Interviewer: The site on this bacterial NUDIX hydrolase mixes hydrophobic side chains with charged ones and stretches of backbone. How does a small binder cover the oily parts while giving the polar groups suitable partners? The binder here is a 64-residue minibinder.

The target sequence is: MKFYRFFRRLRVYIFEGNLLKLKKEDGYELVEHPGACAIIIHFKDKNDENDEKICLVKQFRKAVKKFLWEIPAGKIDKEDTNLIETIKREAFEETGITIDEKNIKYLGYIYTTPAFSNEVIHIFYYFLESLDNISLKQIDFQEINEIKFFSINEIKKMILNHEITDTKTLSAFTFASINNLIKL

The starting binder is: DSMSLKTRLALAQLDLFQLIRKFKGEGDDETAARLVEELRAVTAEARAVDPNGSGSRMVRDLLR

Designer: All the structures and binding effects we discuss are computed, and none is measured. Initially, the binder's first helix lays A10, L11, L14, F17, Q18 and R21 across the target's L131, L136, F141, I147 and F149. Binder residues M3, S4 and T7 lie around the target's D51 and K53, while S54, M58 and D61, on the third helix, follow the target from D132 to K137.

Interviewer: Tell me what K22→R, on the binder's first helix, does to predicted affinity for the target.

Designer: Leaves it about unchanged. K22 has no persistent contact, and arginine only grazes the target's N145 and E146. The positive charge is preserved, and the extra reach seems to add little. The starting design remains the incumbent, meaning the best so far.

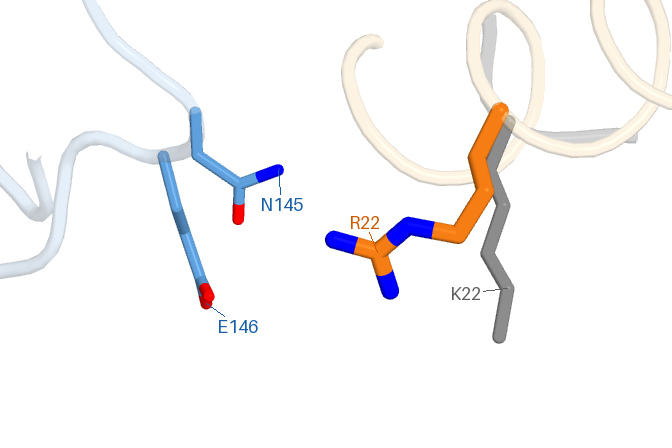
K22→R beside target N145 and E146, with the old side chain gray, the new one orange and target residues blue. Each close-up shows one of several predicted models, with close polar atoms joined by dashes; some don't hold up in repeat predictions, and the text doesn't count them.

Interviewer: If L11→A and R21→K were made together, would you call the result a stronger or weaker binder?

Designer: Much weaker, by prediction, so neither is kept. In the incumbent, L11 rests against the target's L131 and F149, and R21, further along the first helix, against F141. The variant has no reliable bound arrangement. Alanine would remove most of a hydrophobic contact, and lysine lacks the flat guanidinium group that can lie against a ring, but I can't divide the blame.

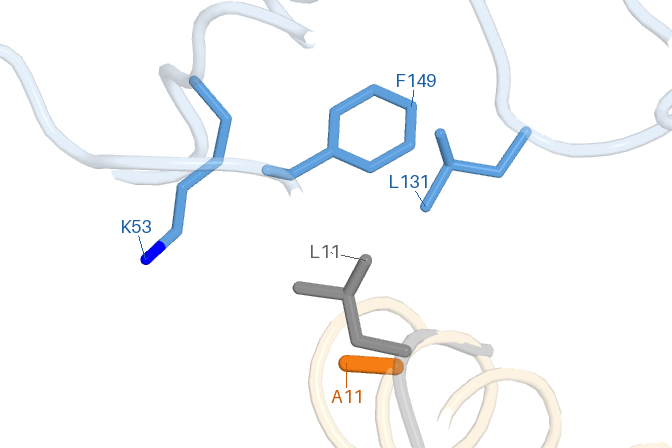
L11→A with target K53, L131 and F149, the variant laid onto the earlier design's pose.

Interviewer: What's L14→I, in the middle of that helix, likely to do to binding?

Designer: Likely enhance it. Leucine contacts the target's F149, whereas isoleucine also reaches L136 and I147. The two are equal in size, but isoleucine branches closer to the backbone, and that shape appears to fit this hydrophobic patch better. This variant becomes the incumbent.

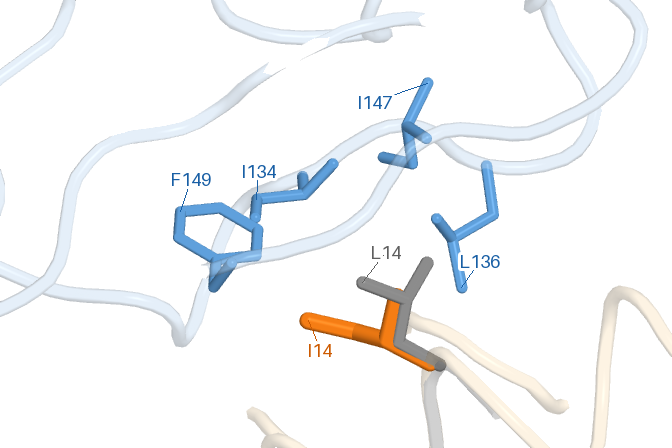
L14→I among target I134, L136, I147 and F149.

Interviewer: Tell me what K6→L with F17→M, both on the first helix, does to computed affinity.

Designer: Lowers it sharply. Position 6 makes no lasting contact with either side chain. F17 lies against the target's L136, K137 and F141, while methionine holds none of them, and the binder sits differently. Losing the broad, rigid ring is a plausible cause, although K6→L may contribute. Both are dropped.

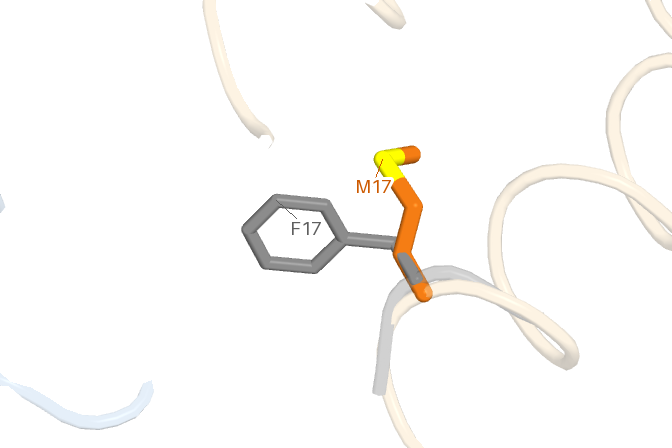
F17→M with the old binder laid onto the new pose, and no target residue close enough to be drawn.

Interviewer: With A10→M, in the same helix, would you expect a stronger or weaker binder?

Designer: Far weaker, in the model. A10 sits against the target's L131, and with methionine the binder finds no convincing placement. I infer that the space suits a methyl group and that a longer side chain crowds it, however hydrophobic it is. Alanine stays.

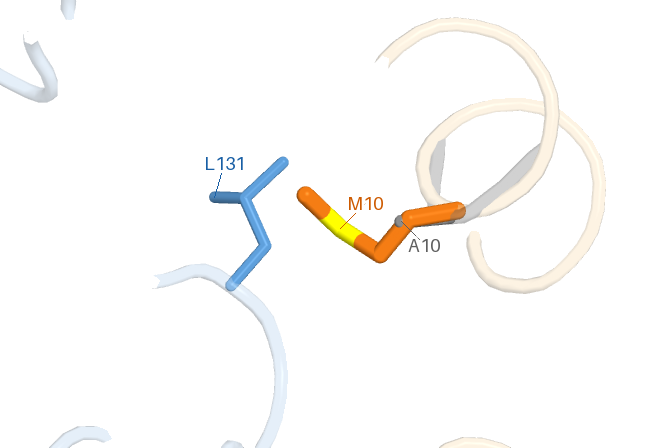
A10→M beside target L131, the variant laid onto the earlier design's pose.

Interviewer: What's D50→L, in the binder's loop before the third helix, likely to do to binding?

Designer: Likely diminish it greatly. D50 lies near the target's D132, so the mutation removes a pairing of like charges. But leucine finds no stable partner, and elsewhere the binder loses S2's hydrogen bond to target N50 and D61's salt bridge to target K137. The local contacts don't explain that. Perhaps aspartate helps shape the loop, and the incumbent keeps it.

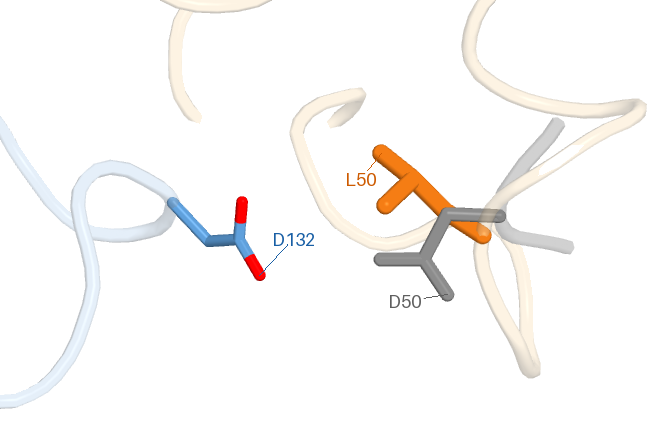
D50→L near target D132.

Interviewer: Tell me what M3→Q, in the binder's N-terminal loop, together with L11→M does to predicted affinity.

Designer: Lowers it by a wide margin. Glutamine replaces M3's packing against the target's K53 with a hydrogen bond. Methionine at 11 retains leucine's current contacts with K53 and F149 but loses L131. The binder's S2 also loses its hydrogen bond to target N50, and T7 its contact with target F43. Branched leucine may span L131 and F149 better, though this pair doesn't isolate that effect. Neither mutation carries forward.

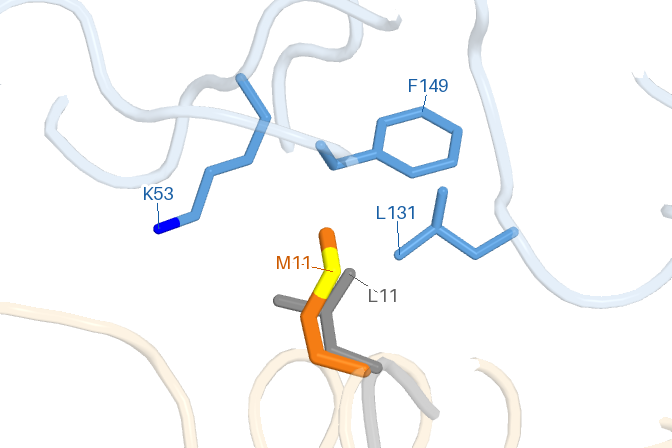
L11→M with target K53, L131 and F149.

Interviewer: If R21→Y were made, would the modelled binder be stronger or weaker?

Designer: Much weaker. R21 lies against the target's F141, and although tyrosine could in principle pair with that ring, the variant has no dependable pose. A rigid ring may fit poorly where a long, flexible, charged side chain sits. Arginine is retained.

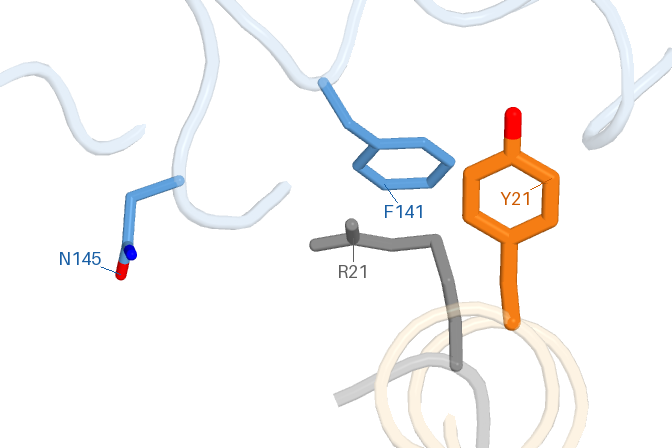
R21→Y near target F141 and N145.

Interviewer: What's Q18→Y, also on the first helix, likely to do to binding?

Designer: Likely diminish it severely. Q18 both packs against the target's F141 and I147 and hydrogen-bonds to I147's backbone. With tyrosine, no trustworthy complex emerges. Its ring is probably too bulky, and its hydroxyl would sit too far out to replace the amide. The incumbent stands.

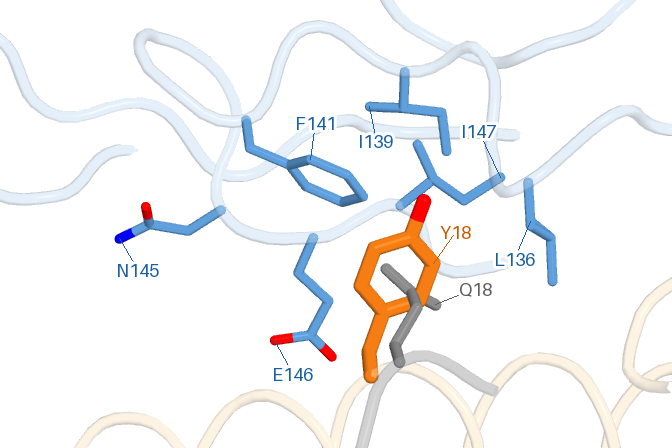
Q18→Y amid target L136, I139, F141, N145, E146 and I147.

Interviewer: Tell me what Q18→E does to computed affinity.

Designer: Lowers it drastically, again leaving the binder's placement uncertain. Glutamate has nearly glutamine's shape, so size alone can't account for the preference. It cannot donate a hydrogen bond to the target's I147 backbone, and it brings negative charge near E146. Both substitutions suggest that this spot needs a slim, neutral amide, so Q18 stays.

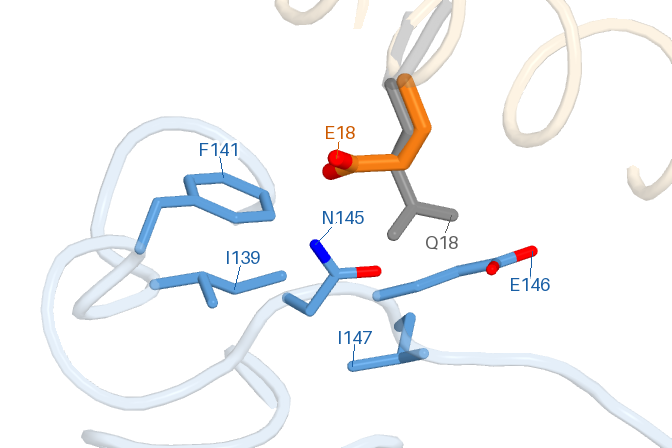
Q18→E with target I139, F141, N145, E146 and I147, the variant laid onto the earlier design's pose.

Interviewer: If M3→S were made, would you predict a stronger or weaker binder?

Designer: Stronger. Serine trades methionine's packing against the target's K53 for a hydrogen bond, and the binder's D1 gains a salt bridge to that lysine. A small side chain may let the N-terminus settle around the charge. The S2 hydrogen bond to target N50 and the T7 contact with target F43 disappear, yet the variant becomes the incumbent.

The M3→Q, L11→M pair also bonds to K53 and loses those same contacts. That shifts suspicion toward L11→M, without clearing glutamine.

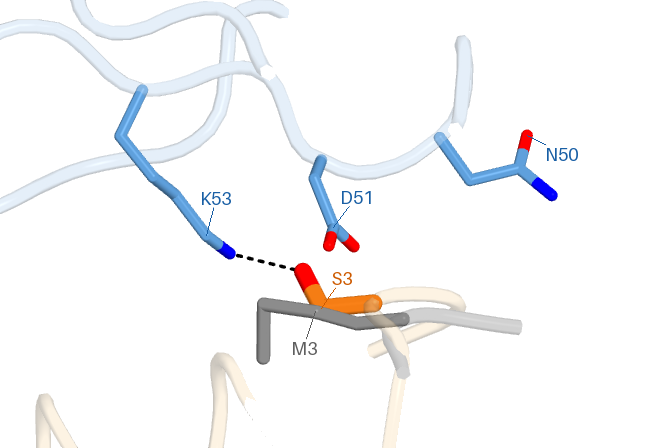
M3→S beside target N50, D51 and K53.

Interviewer: What's K22→E likely to do to binding?

Designer: Likely diminish it greatly. In the present incumbent, K22 only brushes the target's N145 and E146, yet with glutamate there is no credible docked structure. Repulsion from E146 is a reasonable inference, and it fits arginine being tolerated. Charge can matter even where contact is light. Lysine stays.

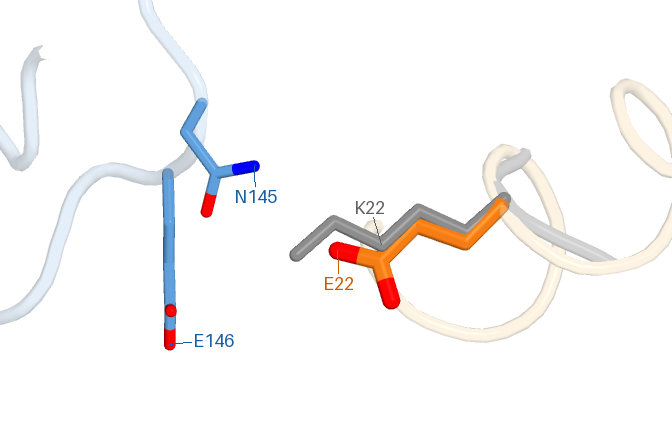
K22→E near target N145 and E146, the variant laid onto the earlier design's pose.

Interviewer: Tell me what D15→Y with F17→Y, both on the first helix, does to predicted affinity.

Designer: Raises it. D15 has no regular partner, whereas Y15 lies against the target's K148 and hydrogen-bonds to the backbone of F149. Y17 keeps phenylalanine's contacts with L136 and K137, gives up F141, and adds a hydrogen bond to K137's backbone. Tyrosine suits such places because its ring can cover a lysine's hydrocarbon stem while its hydroxyl reaches the main chain.

The binder's S54 also gains a backbone hydrogen bond to target D132 and packing against D132 and N133. Meanwhile, binder S2, L11 and I14 lose packing against target N50, K53 and F149, respectively. Neither tyrosine can be credited alone, and both enter the new incumbent.

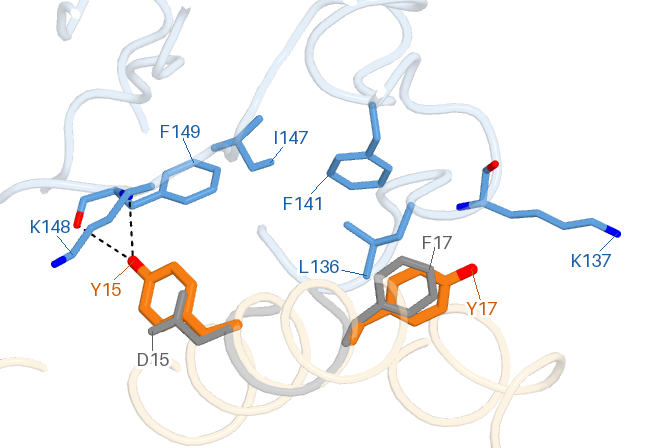
D15→Y and F17→Y with target L136, K137, F141, I147, K148 and F149.

Interviewer: If G53→S were made, in the binder's loop before the third helix, would you expect a stronger or weaker binder?

Designer: Neither; it's predicted to be comparable. Glycine just skims the target's D132, while serine hydrogen-bonds to it, and the binder's K22 gains a salt bridge to target E146. Exposed polar contacts compete with water, which may be why they bring no clear gain. The incumbent keeps glycine.

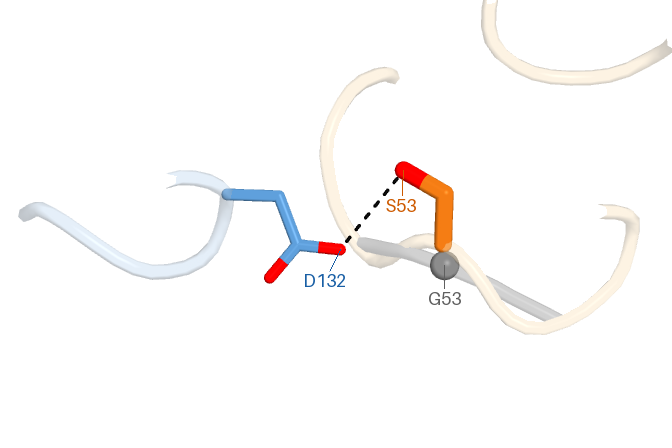
G53→S beside target D132.

Interviewer: What's S2→A, in the N-terminal loop, likely to do to binding?

Designer: Likely nothing much. Serine now has only a glancing contact with the target's N50, and alanine packs against it. Such a small contact at the edge of the interface apparently matters little, so serine remains.

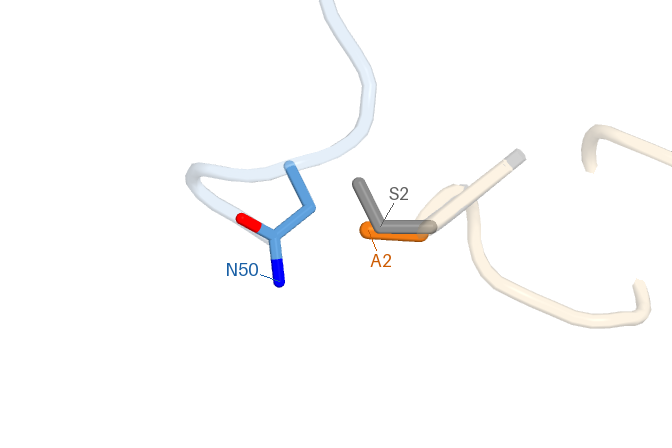
S2→A beside target N50.

Interviewer: Which design comes out best overall?

Designer: The one carrying M3→S, L14→I, D15→Y and F17→Y. It is predicted to bind far better than the start, and its modelled interface is confident.

Its sequence is: DSSSLKTRLALAQIYLYQLIRKFKGEGDDETAARLVEELRAVTAEARAVDPNGSGSRMVRDLLR

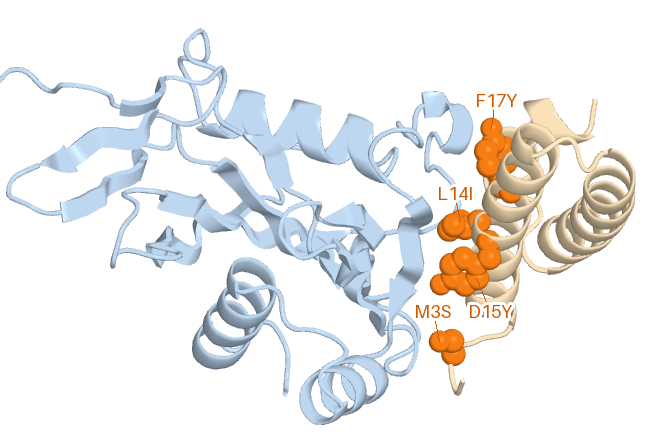
The whole final complex, with the target pale blue, the binder pale orange and the side chains that differ from the start as orange spheres.

Interviewer: What does this target want from a binder?

Designer: The predictions favor a closely fitted first helix: small alanine at binder position 10, leucine at 11 against target L131 and F149, and isoleucine at 14 against L136 and I147. Around these, they favor side chains that both pack and hydrogen-bond to the target's backbone. The paired tyrosines at 15 and 17 reach F149 and K137, glutamine at 18 reaches I147, and arginine at 21 bonds to K137 while resting on F141.

At the N-terminus, they favor small polar residues, with binder D1 and S3 meeting target K53, and S4 and T7 meeting D51. Binder S54, M58 and D61 cover the target from D132 to K137, though no variant tests them.

They argue against extra bulk at 10, tyrosine at 18 or 21, and negative charge at 18 or 22. Evidence against shrinking or unbranching L11, or removing the ring at 17, comes only from paired mutations. They also favor keeping the binder's D50 despite its like-charged neighbor, so an awkward-looking contact isn't sufficient reason to replace a residue.